A protein surface that mixes charged side chains with exposed nonpolar ones sets a binder two tasks at once: it must cover the nonpolar groups, and it must compensate any polar group that it strips of water. The site considered here, on a cyclic nucleotide-binding domain-containing protein from Streptomyces, posed this problem to a helical minibinder of 92 residues. All structures and mutational effects described below were computed, and none was measured in the laboratory.

The target had the sequence: MIRADYALSDNPVVLREQVRVNLRKADLLTLCYSCFGGDLRLTVNEVDFSIVTGGGVQILDFAVEFYTAGRAIASGKNAKIEFAGMADEIYLVLSGAAVTVSCSYADGDAQIPKEEVVAVSREFLRKVLADLESRYPDLKKNENVKKMHYWA

The starting binder had the sequence: DEELEIFFEIQEERLRRLLRQFEDEPPEQLMKVLERLKRRVFRYIAEDGDRYTPEEIREIEEALEELEEIAYEIARRWEARNGRGGRFRFRR

Predicted structure:
């Protein structure tokens, strides 16, 4: 069972970077790399893959990379989720109908149905987009963000 | 272009913070972070290629080269201090 959640940072240092960005017009590169720092709370069958650093994870970037990994898994390929701004990564190794999840920064692995990886990756991106648009209404007017809704 | 300048200013500031935070660490993780950024920048340019003029693409390439030179200089300094020469693939 995958449990994927996050907490956006209130840290003024993290927010200093984001306030320099025009959220209404920013491209996806800027939104993914320069905005929405937070903590990732991720467990897979009780194995903990969380990254809690006080805002060090670019949450939208993770959501996009997780979605991309889910598509690779659905098409029968292994995947790797690389985190922006850090060297950490998560490995998804397909074996039949199951995916083995491990990472570069914690011990342990977990095996889950590939359908769960595909479903949760889509649901996580949809949730992040909705939450971000609720918190930052200018994103509702950003054409690059509107395009992502067609993905999920 | 103003957004691109702000973007690269932010990335340079982050790189310098990471260098200070991990001054005594091997530079391989920092180089991985930079290579990851480079791949993501070119991916986004390719997906939105009509948006960028040849001049803007050249400016992006120059900005990435500047970030690489900062990281390469620091990696050389770390290698000279610690004797880890054969493991550093950038600029070799």
């Amino acid at each position: 069972m995958i449990r994927a959640d996050y907490a956006l940072s209130d840290n003024p240092v993290v927010l200093r970077e984001q306030v320099r960005v025009n959220l209404r017009k920013a491209d996806l590169l800027t939104l993914c790399y320069s905005c929405f720092g937070g903590d990732l709370r991720l467990t897979v069958n009780e194995v903990d893959f969380s990254i809690v650093t006080g805002g060090g994870v670019q949450i939208l970037d993770f959501a996009v990379e997780f979605y991309t990994a889910g598509r690779a898994i659905a098409s029968g390929k292994n995947a790797k989720i690389e985190f922006a701004g850090m060297a950490d990564e998560i490995y998804l190794v397909l074996s039949g109908a199951a995916v083995t999840v491990s990472c570069s920064y914690a011990d342990g692995d977990a095996q889950i149905p590939k359908e769960e990886v595909v479903a949760v990756s889509r649901e996580f991106l949809r949730k992040v987009l909705a939450d971000l648009e609720s918190r930052y209404p200018d994103l509702k007017k950003n054409e690059n963000v509107k395009k992502m809704h067609y993905w999920a | 272009d103003e957004e691109l300048e702000i973007f690269f200013e932010i990335q340079e500031e982050r790189l310098r913070r990471l260098l200070r935070q991990f001054e005594d660490e091997p530079p391989e993780q920092l180089m991985k972070v930079l290579e990851r950024l480079k791949r993501r920048v070119f991916r986004y340019i390719a997906e939105d290629g009509d948006r960028y003029t040849p001049e803007e693409i050249r400016e992006i390439e120059e900005a990435l080269e500047e970030l690489e030179e900062i990281a390469y200089e620091i990696a050389r300094r770390w290698e000279a201090r610690n004797g880890r020469g054969g493991r550093f693939r950038f600029r070799r």

In the starting model, the binder's first helix lay against target Glu17, Arg20 and the stretch from Leu29 to Ser34. Its second helix faced target Leu28, Leu29, Tyr33, Asp61 and Glu65, together with the segment from Glu82 to Glu89. Each round introduced one mutation into the best design so far, termed the template, and was judged against it.

In the first round, predicted affinity after Arg76Asp stood about level with that of the template, which was retained. Neither side chain made a lasting contact with the target from this position on the third helix, which probably explains why a charge reversal was tolerated.

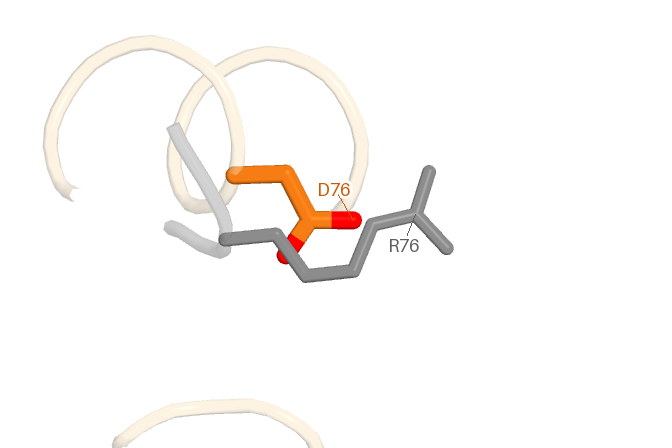
Arg76Asp, with the old side chain in gray and the new in orange; target residues, blue in other close-ups, are too distant to appear. Only one of the repeated predictions is pictured each time, with dashes for its possible hydrogen bonds; the description keeps to bonds found in a majority of the models.

Ile10Gln, in the second round, was computed to be essentially binding-neutral and was not kept. On the first helix, isoleucine had rested against target Glu17 and Ser34. Glutamine stayed against Glu17 and formed hydrogen bonds to its backbone and to Ser34. Other contacts appeared, but binder Gln11 lost its bond to Ser34 and binder Glu13 its salt bridge to target Arg20, so gains and losses may have cancelled.

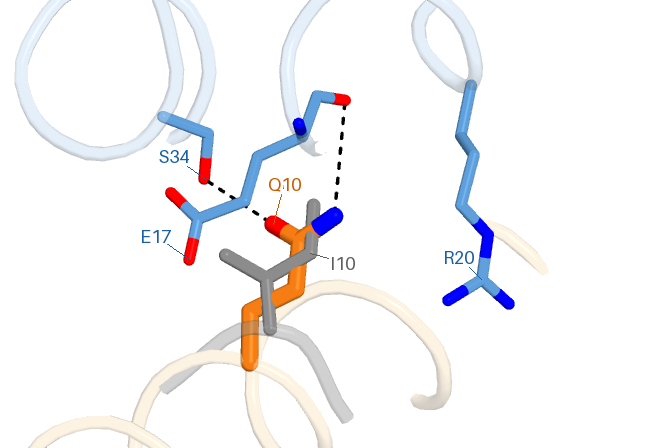
Ile10Gln beside target Glu17, Arg20 and Ser34.

In round three, Arg40Leu seemed to hurt modelled binding severely and was discarded. From the second helix, the arginine had lain against target Tyr33, formed salt bridges with Asp61 and Glu65, and hydrogen-bonded to the Glu82 backbone. The variant could not be placed reliably on the target, plausibly because leucine offers nothing to these polar groups.

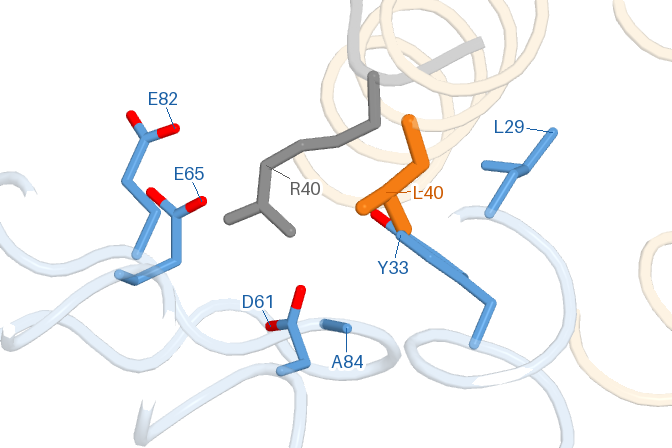
Arg40Leu laid onto the template's pose, with target Tyr33, Asp61, Glu65 and Glu82.

The fourth round indicated that, in silico, Arg43Lys should scarcely alter affinity, and the template stood. Lysine preserved the salt bridge from the second helix to target Glu65, suggesting that either positive group could serve here.

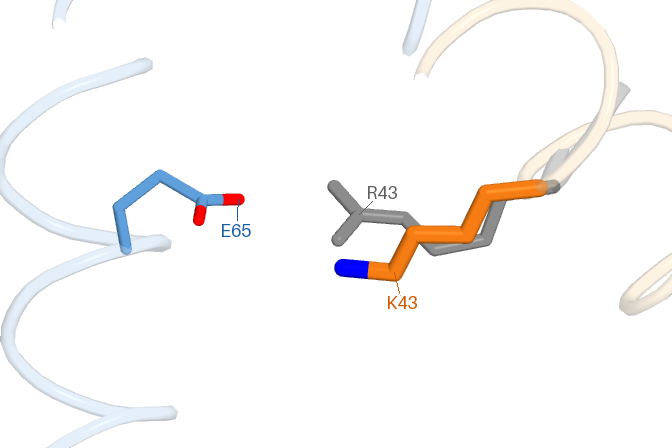
Arg43Lys opposite target Glu65.

The prediction for Glu13Tyr, in round five, was a large loss, and glutamate was retained. Its salt bridge from the first helix to target Arg20 gave way to glancing contacts between the tyrosine and target Arg16 and Glu17. A neutral ring with so little to rest on was apparently a poor exchange for a charge pair.

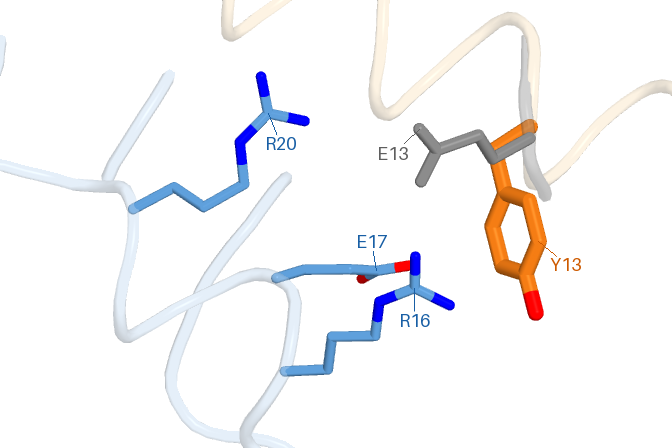
Glu13Tyr near target Arg16, Glu17 and Arg20.

In round six, computed affinity after Arg14Lys remained close to that of the template, which was unchanged. This first-helix arginine had made a salt bridge with target Glu17 and a hydrogen bond to the Tyr33 backbone. Lysine kept the hydrogen bond and still touched Glu17, although without the salt bridge.

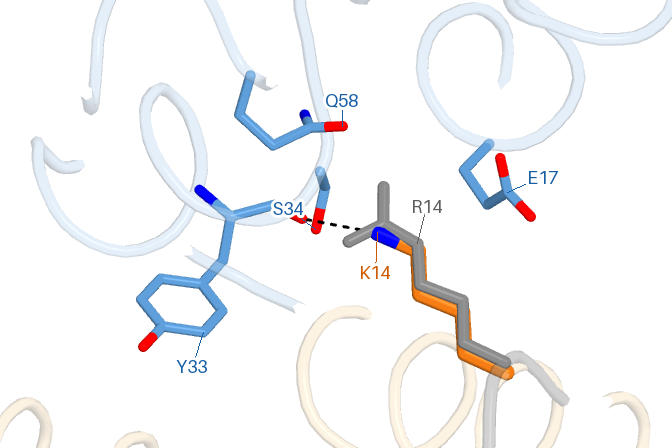
Arg14Lys with target Glu17, Tyr33, Ser34 and Gln58.

Arg14Gln, in round seven, was predicted to be roughly neutral and was not adopted. Glutamine lay against target Glu17 but made neither of the arginine's polar interactions. Contacts shifted elsewhere, with binder Phe7 leaving target Tyr33 and reaching Asp27. Either the arginine's bonds contributed little, or the rearrangement made up for them.

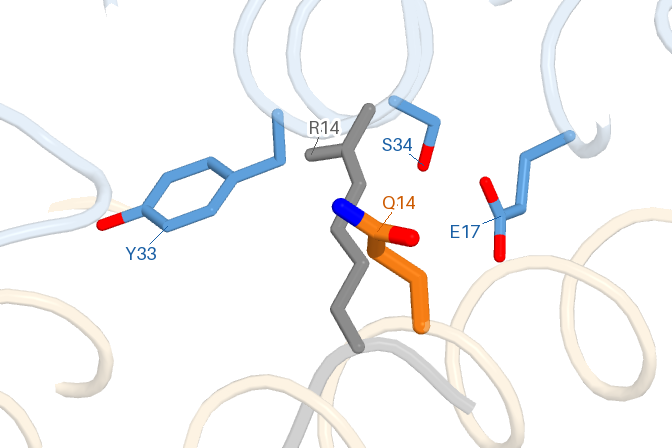
Arg14Gln with target Glu17, Tyr33 and Ser34, the template laid onto the new pose.

In round eight, Tyr44Leu appeared to weaken predicted binding and was set aside. The tyrosine, on the second helix, had covered target Leu28 and Leu29, whereas leucine reached only Leu29. The breadth of the ring was probably needed to span this nonpolar patch.

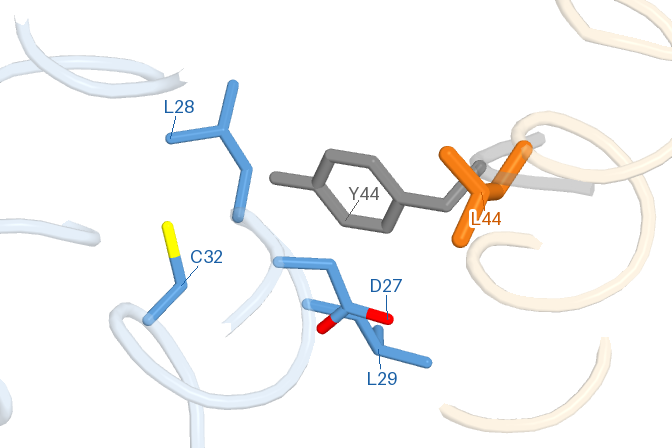
Tyr44Leu beside target Asp27, Leu28, Leu29 and Cys32.

Arg17Lys, in round nine, was not expected to change affinity appreciably, so the template stood. The salt bridge from the first helix to target Glu17 disappeared, and lysine merely grazed target Val13. That particular charge pair therefore seemed dispensable.

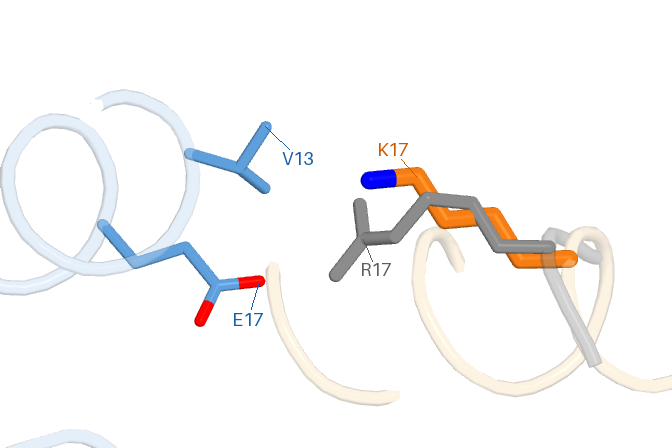
Arg17Lys with target Val13 and Glu17.

For Arg40Met, in round ten, the computed verdict was a large loss, and arginine stayed. As with leucine, no dependable bound arrangement emerged. Methionine is longer and more flexible but equally uncharged, so the two results together suggested that target Asp61, Glu65 and the Glu82 backbone called for a positively charged hydrogen-bond donor.

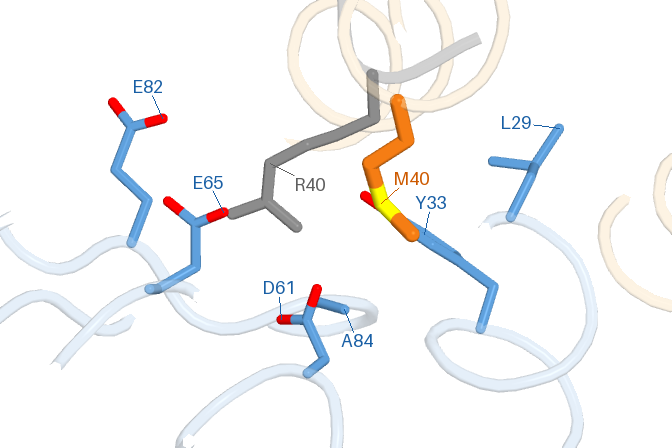
Arg40Met laid onto the template's pose, among target Tyr33, Asp61, Glu65 and Glu82.

In round eleven, predicted affinity after Arg17Phe fell below that of the template, and the mutation was dropped. The salt bridge to target Glu17 was lost and the ring found no stable partner, although binder Gln11 gained a contact with target Tyr33. Since lysine had lost the same bridge without evident cost, the contacts alone did not explain the result. A charged side chain may simply suit this polar neighbourhood better.

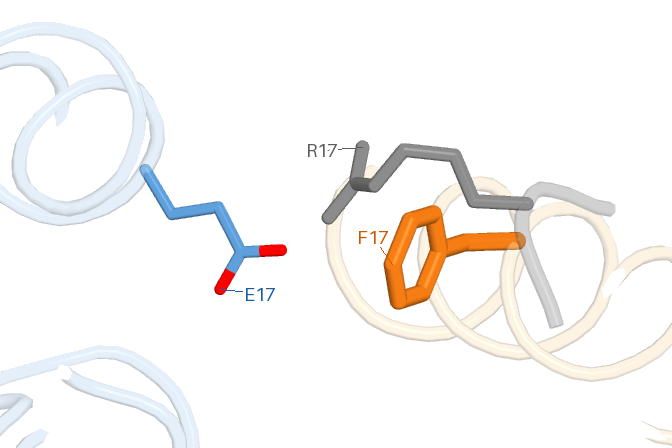
Arg17Phe near target Glu17.

Arg36Phe, in round twelve, was a heavy loss for modelled binding and was rejected. This second-helix arginine had formed salt bridges with target Glu82 and Glu89, rested against Ala87, and donated hydrogen bonds to the backbone of Phe83, Met86 and Asp88. A phenyl ring can supply neither the charge nor the donors, which may be why the variant had no well-defined position on the target.

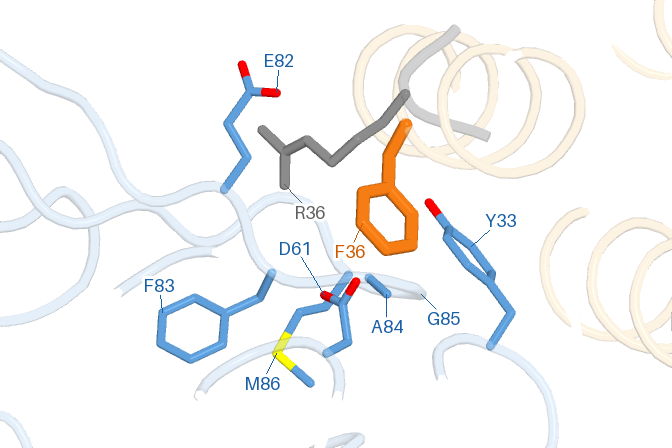
Arg36Phe laid onto the template's pose, with target Tyr33, Asp61 and Glu82 through Met86.

In round thirteen, Tyr44Met seemed to impair binding in the model and was not kept. Like leucine, methionine held target Leu29 but gave up Leu28, and binder Arg36 also ceased to lie against target Ala87. Nonpolar character alone thus appeared insufficient at this position.

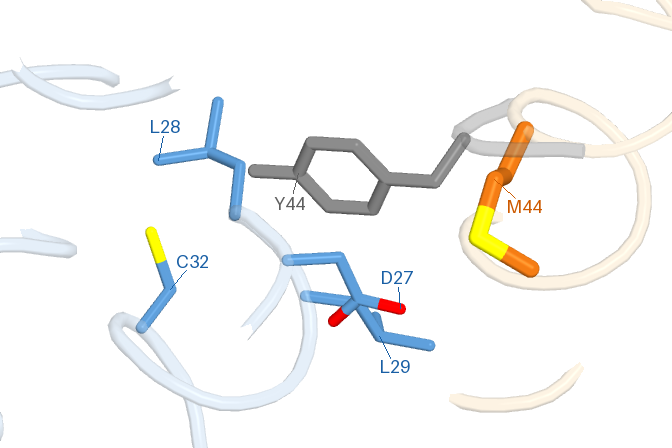
Tyr44Met with target Asp27, Leu28, Leu29 and Cys32.

Val41Tyr, in round fourteen, was expected to lower affinity, and valine was retained. Both side chains met target Leu29 from the second helix. With tyrosine, target Tyr33 gained hydrogen bonds to the backbone of binder Arg36 and Leu37 but parted from binder Phe7. The added bulk may have disturbed the neighbouring fit.

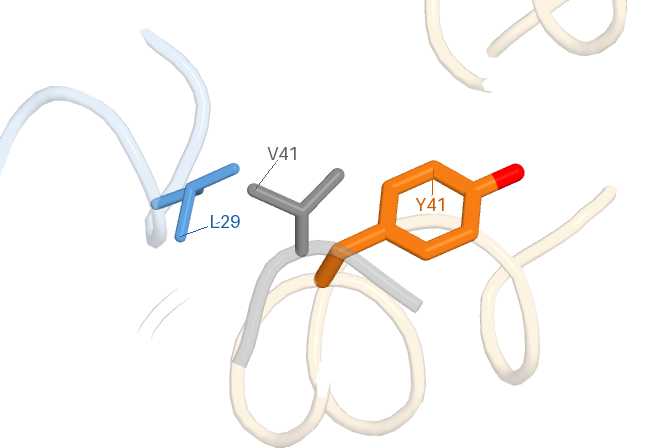
Val41Tyr against target Leu29.

In round fifteen, the prediction for Leu37Arg was a large loss, leaving the template in place. Either residue lay against target Tyr33 from the second helix, but with arginine, binder Phe7 and Arg14 lost their contacts with that tyrosine. Binder Asp48 also approached the like-charged target Asp27. Although binder Tyr44 gained contacts with target Cys32 and Asp61, placing a charge in this nonpolar region probably cost more.

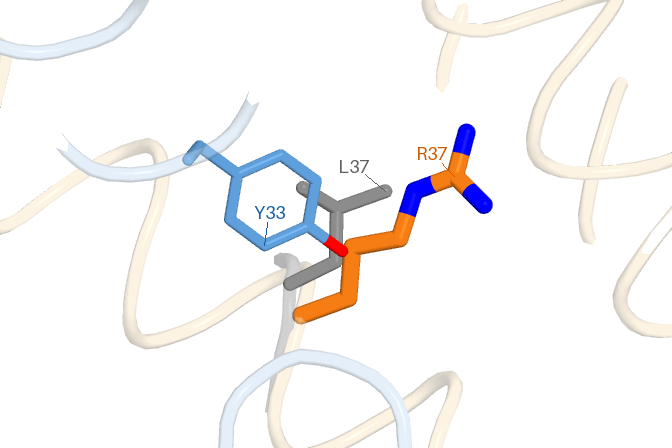
Leu37Arg against target Tyr33.

In round sixteen, computed affinity after Arg36Leu stood far below that of the template, which was kept. No trustworthy placement of the variant was found. Neither an aliphatic nor an aromatic residue had substituted for this arginine, pointing to the importance of its bonds with target Glu82, Glu89 and the intervening backbone.

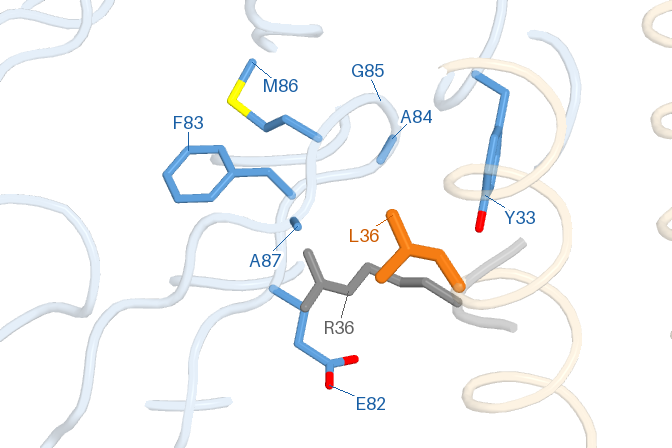
Arg36Leu laid onto the template's pose, with target Tyr33 and Glu82 through Ala87.

Phe7Leu, in round seventeen, was a predicted gain for binding, and the variant became the template. On the first helix, phenylalanine had touched target Leu29, Thr30 and Tyr33, of which leucine kept only Thr30. However, binder Glu3 gained a salt bridge with target Lys25, and binder Ile10 settled against target Arg20 and Val21. The smaller residue may have let the helix seat more favourably, outweighing losses that included the bridge from binder Arg14 to target Glu17.

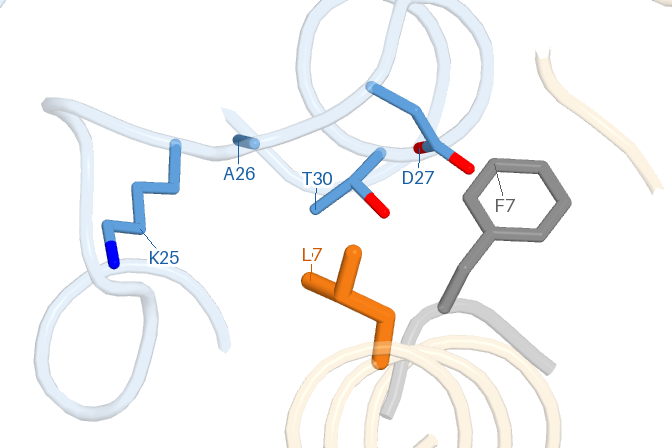
Phe7Leu with target Lys25, Ala26, Asp27 and Thr30, the earlier binder laid onto the new pose.

In round eighteen, Gln29Arg, made on the template carrying Leu7, seemed to help predicted binding and was adopted. Glutamine had rested against target Ala87 from the second helix. Arginine kept that contact and added a salt bridge to target Asp88, which was the likely source of the gain.

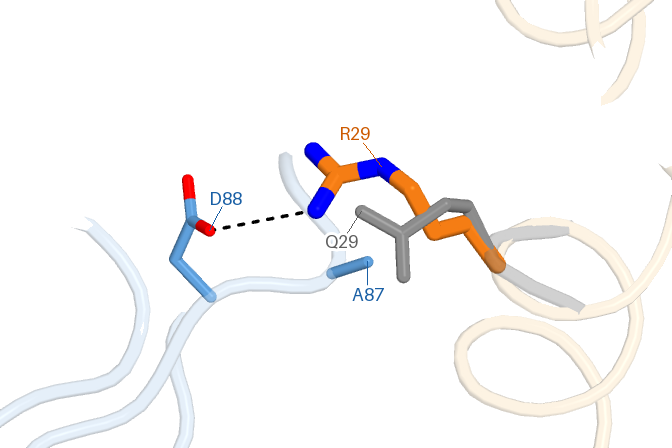
Gln29Arg beside target Ala87 and Asp88.

The best design overall carried Phe7Leu and Gln29Arg and was predicted to bind far better than the starting binder, through a confidently modelled interface.

Its sequence was: DEELEILFEIQEERLRRLLRQFEDEPPERLMKVLERLKRRVFRYIAEDGDRYTPEEIREIEEALEELEEIAYEIARRWEARNGRGGRFRFRR

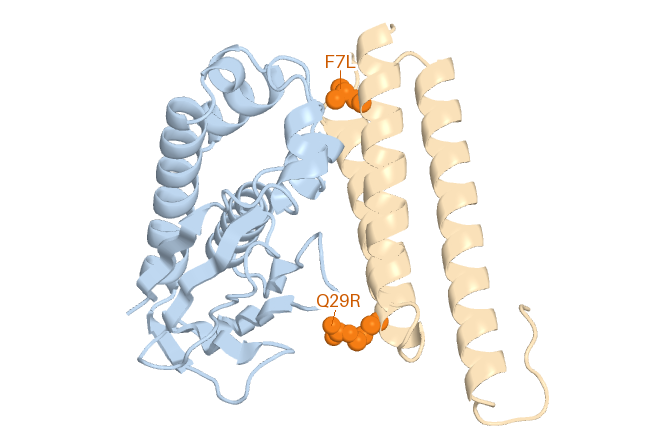
The final complex, with the target in pale blue, the binder in pale orange, and binder Leu7 and Arg29 as orange spheres.

Taken together, the predictions favoured a binder whose second helix met the target's acidic groups with positive charge. Binder Arg36 and Arg40 appeared to anchor the interface by engaging both carboxylates and backbone, Arg29 extended the pairing to target Asp88, and either arginine or lysine served at position 43. Against target Leu28, Leu29 and Tyr33, the preferred binder residues were leucine at 37, the compact valine at 41 and the broad tyrosine ring at 44. On the first helix, the models favoured glutamate at 13, opposite target Arg20, and leucine over phenylalanine at 7, while positions 10, 14 and 17 tolerated the polar replacements tried. They argued most strongly against nonpolar residues at 36 or 40, arginine at 37 and tyrosine at 13, and also against an aromatic ring at 17 or 41 and the loss of one at 44.